A leucine at the very end of the target chain, where it also carries the terminal carboxylate, marks one edge of a largely helical site on heptaprenyl diphosphate synthase component I from Sporolactobacillus inulinus. The binder is a 93-residue, three-helix miniprotein. All structures and binding effects described here are computed predictions, with no experimental measurement behind them.

Target sequence: MKMFGMGGKVLSLFKELDLVCHQLCLELKHEYVQTVLPKPDIDRDKMTIYYMLFRMNEPQQAAGSYTKSVMVAEIGLNTHETMTCEKRTDKELLKQRQLTVLSGDFYSALYYYTLARQSNIELVKWVAQAIQNFNEYKCALFSPHVHFGWQELINEIKKIESALVGKIAHQLGFTHVVPYISDFFLL

Starting binder: DRDRDRDRDRRDRDSDDRRRERREQFLKFRLERRKNLDSDDRREERQKLLFEILQEIRKAFPSSDDGDDEDVELLEEVIEMMKEKFKRRKKRR

Computed backbone of the complex, before any changes:
């Protein structure tokens, strides 16, 4: 008989999440990268969502591996979109902008490298398709010939922000969860 | 002809302005969201939505398979954990 107490299983899940987060930090922490680029900000709540999506269908080791790969992609997509086009005359701000561009290029190369090492071919295809969708949604948002009301603009931004996680959730059979996940990624 | 050329130049400028405005709105949205992630209200809203996501994941998981009972119980324990964590944050406000 299984007891529905608290403690043991809940503590074990926290340890699983901590392990995945620690391993992701180590994979993002390269000695050369640390001396040149700022540390990425890992969104643990997003990581938890990805991990639970995979963990419902995969054992701990595989779910952790897949989560780390998609989190690298998530960081790369977000880093590219945090660059500004604002003109700066301050030498300090120009240096930080240059480092942000280099960070985006590095994380983009890193997630392609990480995906190339994945033995799960379907996951690689899903991520590639999600990145294609992400870019198509951005093109649609930036098109000068489309008129958006406020709600339509928010919906397009939501599609961009949740392009990767939405694709993964859909492919794993969690299609009806996608609206909730999309709202979370918009926040 | 002059009026036609002026109209086309105005349309081109308006189109470039609209593209720039939408890109600025998108970047502003991301900046404001990052700025607001540290507020207690935003963190509480995110935790509530995270809890709802975990509940919806549980609902989507097939519960009729004999081999899936441990995964369902694991997810239910995660949900209970998040409920307890959420209650403690409200008490600390």
């Amino acid at each position: 008989m299984k007891m529905f107490g608290m403690g043991g299983k809940v503590l074990s899940l926290f340890k699983e999440l901590d392990l995945v987060c620690h391993q992701l930090c180590l994979e993002l922490k390269h000695e050369y990268v640390q001396t040149v680029l700022p540390k990425p900000d890992i969104d643990r709540d997003k990581m938890t969502i990805y991990y639970m999506l995979f963990r419902m269908n995969e054992p701990q080791q595989a779910a952790g591996s897949y989560t780390k790969s998609v989190m690298v992609a998530e960081i790369g997509l977000n880093t590219h979109e945090t660059m500004t086009c604002e003109k700066r005359t301050d030498k300090e701000l120009l240096k930080q902008r240059q480092l942000t561009v280099l960070s985006g290029d590095f994380y983009s190369a890193l997630y392609y490298y990480t995906l190339a090492r994945q033995s799960n071919i379907e996951l690689v295809k899903w991520v590639a398709q999600a990145i294609q969708n992400f870019n198509e949604y951005k093109c649609a948002l930036f098109s000068p010939h489309v008129h958006f009301g406020w709600q339509e603009l928010i919906n397009e931004i939501k599609k961009i922000e949740s392009a990767l996680v939405g694709k993964i959730a859909h492919q794993l059979g969690f299609t009806h969860v996608v609206p909730y996940i999309s709202d979370f990624f918009l926040l | 002809d002059r009026d036609r050329d002026r109209d086309r130049d105005r349309r081109d400028r308006d189109s470039d302005d609209r593209r720039r405005e939408r890109r600025e709105q998108f970047l502003k949205f991301r900046l404001e969201r990052r700025k607001n992630l540290d507020s207690d209200d935003r963190r509480e809203e995110r935790q509530k939505l995270l809890f709802e996501i975990l509940q919806e994941i549980r609902k989507a998981f097939p519960s009729s398979d004999d081999g899936d009972d441990e995964d369902v119980e694991l997810l239910e324990e995660v949900i209970e954990m998040m409920k307890e964590k959420f209650k403690r944050r409200k008490k600390r406000r």

Each variant is compared with the working design, initially the starting binder. Replaced positions belong to the binder and their contact partners to the target.

R33N/R34N/R46N/E76A ranks far worse and yields no reliable pose. Beforehand, R33 pairs with target E161 and holds the terminal L187, while R46 pairs with target D43 and D45. R34 only grazes the target, and E76 has no stable partner. Short, neutral asparagines probably cannot serve these acidic groups, though no single replacement can be blamed.

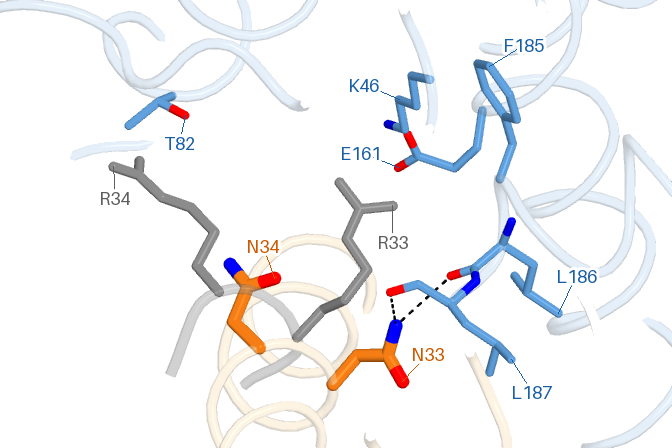
R33N and R34N near target T82, E161 and L187, with old side chains gray, new ones orange and target residues blue. Throughout, dashed lines are the polar contacts of just the one model drawn; some don't hold up in repeat predictions, and the text doesn't count them.

R33K/R34L/L50P/M81F is expected to hurt. K33 keeps the E161 salt bridge, L34 finds no partner, and F81 adds target M6. P50 trades target I49 for F184, and binder R46 loses D45. Proline may strain helix 2, since it cannot donate a backbone hydrogen bond.

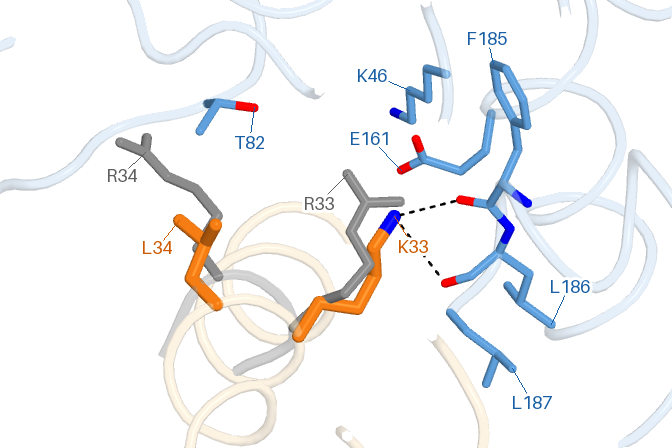
R33K and R34L near target T82, E161, F185 and L187.

With R22P/F29W/F61L/E76R, the modelled interaction weakens. Proline cannot reproduce the hydrogen bonds from R22 to the backbone of target S143 and V146. The pose shifts and binder S15 and R18 release target P144, suggesting that helix 1 has lost an anchor. W29 gives up target I157, L61 adds F174, and position 76 still has no partner.

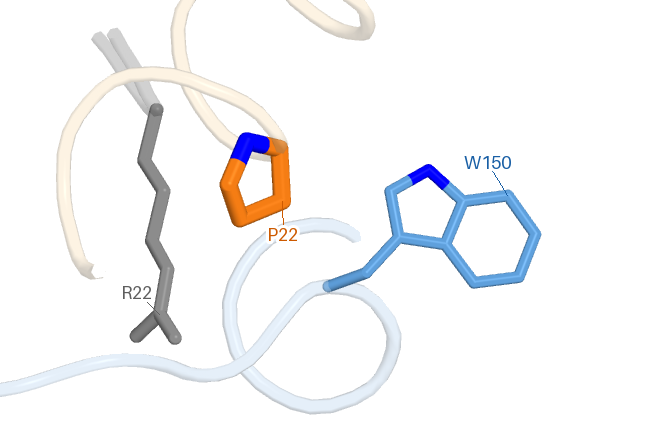
R22P near target W150, with the old binder laid onto the new pose.

L49V/E80H ranks worse. The shorter valine retains target F184 and L187 but misses D183, while neither residue at 80 makes lasting contact. Binder E56 also loses its hydrogen bond to target Y180, and binder E73 its salt bridge to K9. Leucine's reach may help seat helix 2.

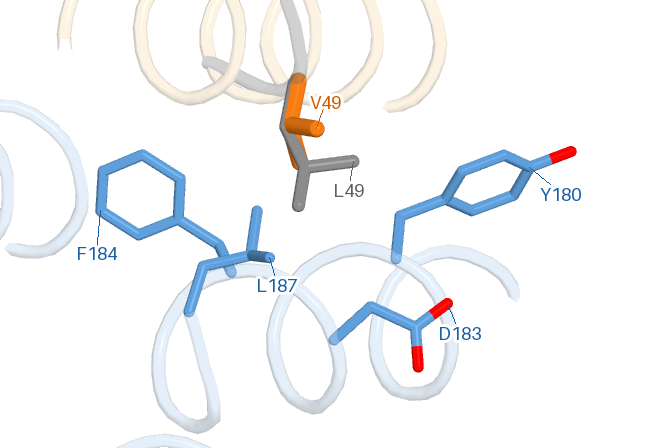
L49V beside target Y180, D183, F184 and L187.

F29I/R46H/E73S/E77D is also expected to hurt. H46 stays against target F184 and L187 but forfeits the salt bridges to D43 and D45, as befits a shorter, mostly neutral residue. I29 exchanges target L186 for L153, and both S73 and D77 let go of K9. Lost charge pairing is a plausible contributor.

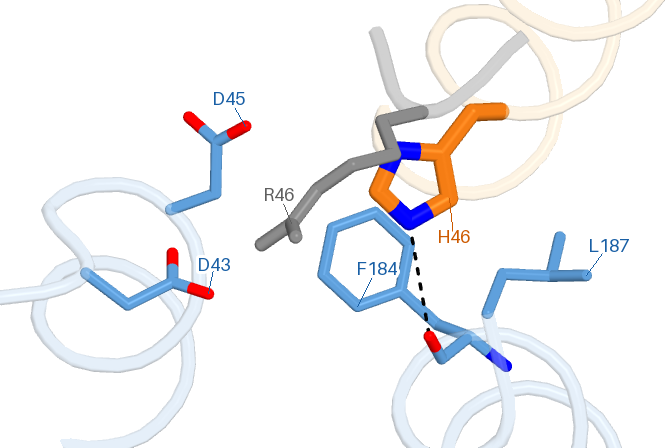
R46H among target D43, D45, F184 and L187.

F29A/R33K/A60L/M81A leaves the ranking about unchanged. The alanines surrender most of the packing of F29 against target I157 and L186, and of M81 against V10 and F14. K33 lies against L186 and L187 without bridging to E161, and L60 keeps target F174. The lost contacts appear dispensable, unless other changes compensate.

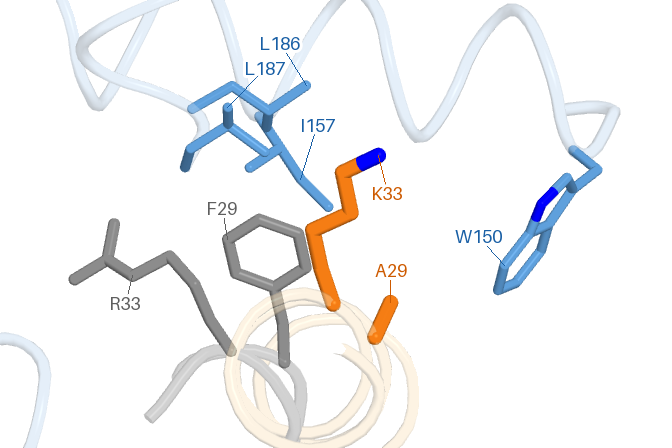
R33K and F29A near target I157, L186 and L187, with the old binder laid onto the new pose.

L54K/I57K/A60M/E73P ranks far worse, with no dependable pose. In the working design, L54 meets target M52, I57 sits among L53, M56, F174 and V177, A60 touches F174, and E73 pairs with K9. Burying lysines in this hydrophobic patch is probably costly, and proline may also disturb helix 3.

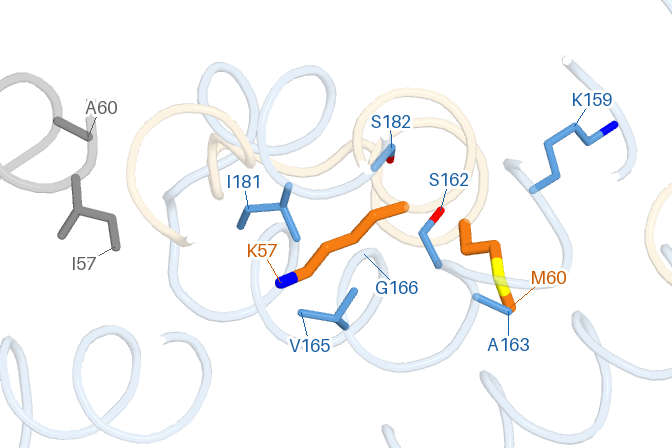
I57K and A60M with target S162, V165 and I181, the variant laid onto the earlier design's pose.

The modelled interaction gets weaker with L27K/F29W/L49F/E77K. K27 settles against target M83 and W29 adds E161, but F49 loses D183, and K77 withdraws from the like-charged K9. Binder E45 and R46 also release target L187, so the bulkier ring at 49 may unsettle helix 2.

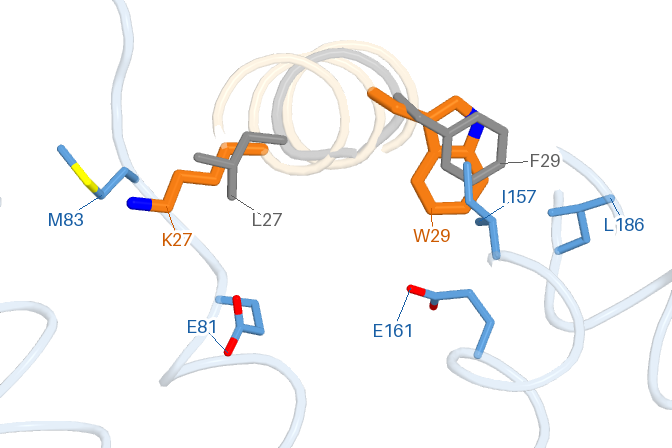
F29W and L27K near target E81, M83, I157 and L186.

R18T/R42L/L50I/L54E is expected to hurt greatly, and no convincing pose emerges. The original residues touch target P144 (R18), L187 (R42), D45 and I49 (L50), and M52 (L54). Glutamate at 54 would bring a charge to a nonpolar surface, as lysine would, although the accompanying replacements leave the cause open.

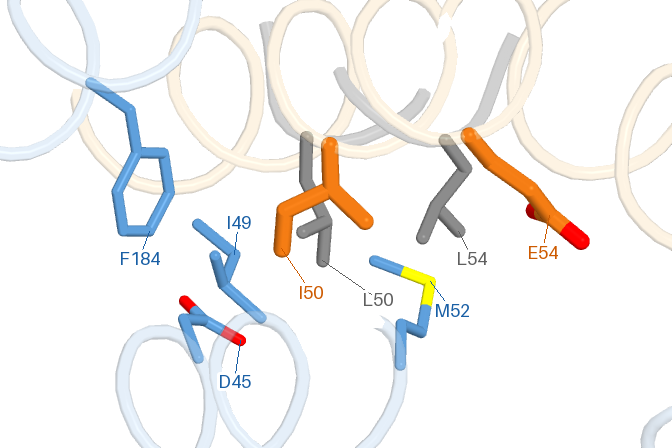
L50I and L54E near target D45, I49, M52 and F184.

F26L/R46A ranks worse. F26 fills a pocket lined by target E81, L141, F142, I157 and I160, and the smaller leucine misses L141 and I157. A46 drops both salt bridges and most of its packing. Binder R33 picks up target D43, apparently too little to compensate. Either replacement could account for the decline.

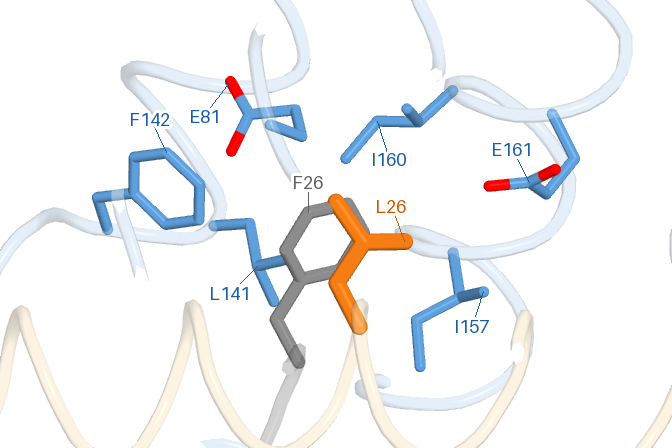
F26L among target E81, L141, F142, I157 and I160.

For E73Q/L75F, the modelled interaction is essentially unchanged. Q73 abandons the salt bridge to target K9, while F75 extends from M56 to M52. The effects may cancel, or both may be small.

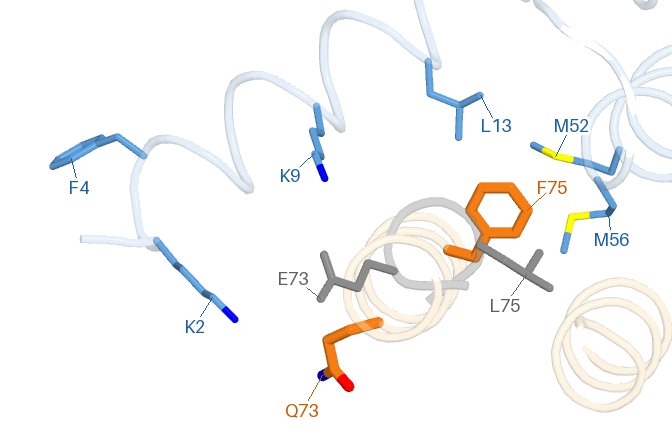
L75F and E73Q near target K9, M52 and M56.

R30Y/E56F is expected to hurt. Y30 still rests on target E81 and E161 but loses the E161 salt bridge and the hydrogen bonds to N78. F56 keeps its packing on V177 and Y180 without the hydrogen bonds to H176 and Y180. At these positions, aromatic bulk seems a poor substitute for polar pairing.

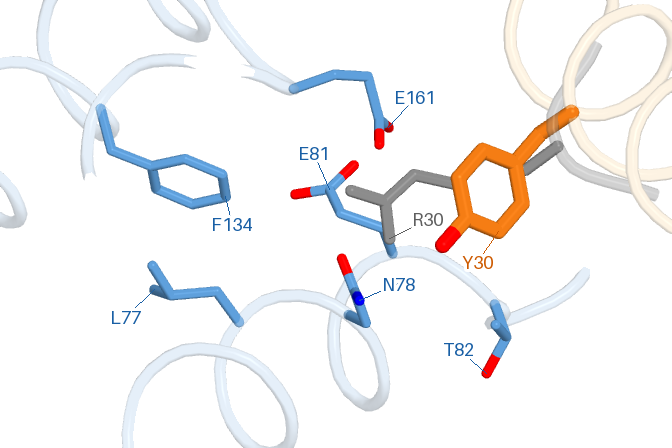
R30Y near target N78, E81 and E161.

D71N/K85R ranks better and becomes the working design. D71 only brushes target R55 and M56, whereas N71 hydrogen-bonds to the side chain and backbone of R55 and lies against M56. Unlike aspartate, the amide can both donate and accept hydrogen bonds. Position 85 makes no stable contact before or after, which points to N71 without proving its role.

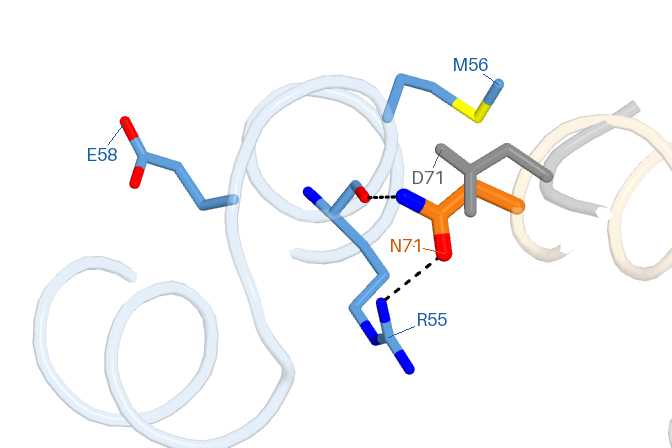
D71N beside target R55, M56 and E58.

S15Y/E24Q/F29V/L75D makes the modelled interaction far weaker. Y15 adds target H145, Q24 remains unengaged, and V29 loses L186. D75 leaves target M56, and hydrogen bonds from binder E56 and N71 disappear. Since an earlier variant tolerates alanine at 29, the charge introduced at the hydrophobic position 75 is the likelier cause.

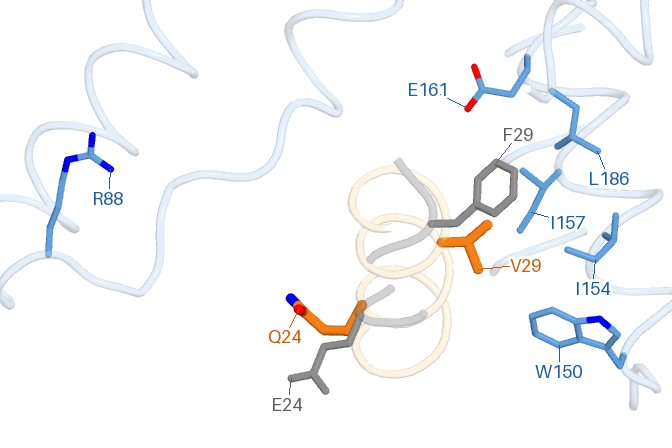
F29V and E24Q near target W150, I157 and L186.

E24D/L54F/I57L/R88A is expected to help and is carried forward. F54 spreads from target M52 onto T48 and I49, and L57 adds M52 while retaining L53, F174 and V177. Binder L50 gains target D45 and F184, and positions 24 and 88 stay unengaged. Fuller hydrophobic packing probably explains the gain, which comes even though N71 loses its hydrogen bonds to R55.

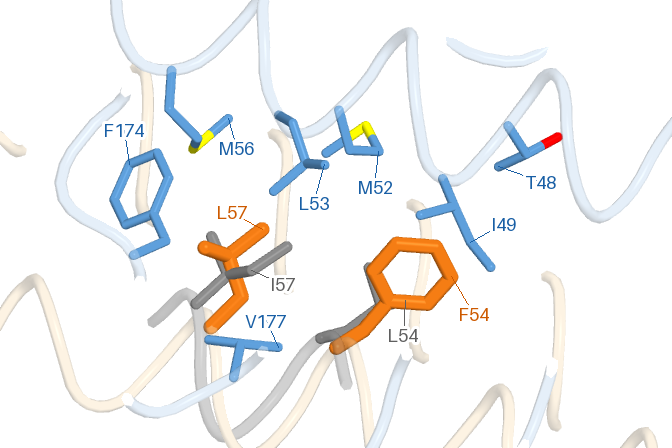
I57L and L54F against target T48, I49, M52, L53, F174 and V177.

The best design overall carries E24D/L54F/I57L/D71N/K85R/R88A and ranks far better than the start. In its confidently predicted interface, N71 hydrogen-bonds to the backbone of target M56, and R85 pairs with target D45.

Final binder: DRDRDRDRDRRDRDSDDRRRERRDQFLKFRLERRKNLDSDDRREERQKLLFEIFQELRKAFPSSDDGDDENVELLEEVIEMMKERFKARKKRR

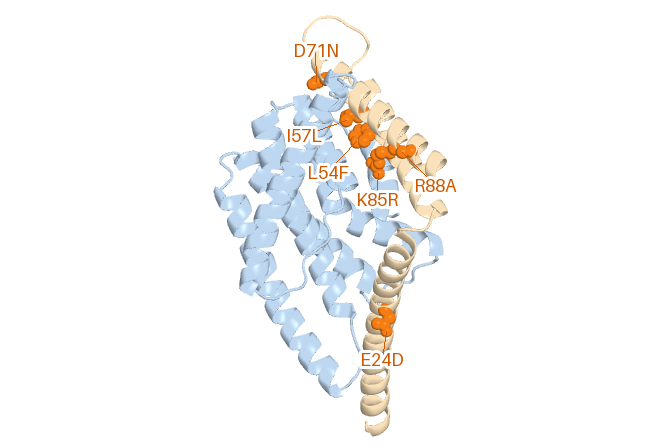
The final complex, with the target pale blue, the binder pale orange and side chains that differ from the start as orange spheres.

For this target, the predictions favor a hydrophobic center on binder helix 2, with leucine at 49, 50 and 57, isoleucine at 53 and phenylalanine at 54. Together these cover target I49, M52, L53, F174, V177 and F184. Binder position 75 suits a nonpolar side chain against the target methionines, and F26 fits the pocket at target F142.

Around this center, the predictions favor binder R22 against the target loop backbone, R30 against N78 and E161, R46 against D43 and D45, and E56 against Y180, with asparagine at 71 beside M56. Binder positions 29, 73 and 81 appear more tolerant. Because replacements are always made in groups, these preferences remain inferences. The changes to avoid are charges at 54, 57 or 75, prolines within the contacting helices, and the removal of arginines that pair with the target's acidic groups, especially R30 and R46.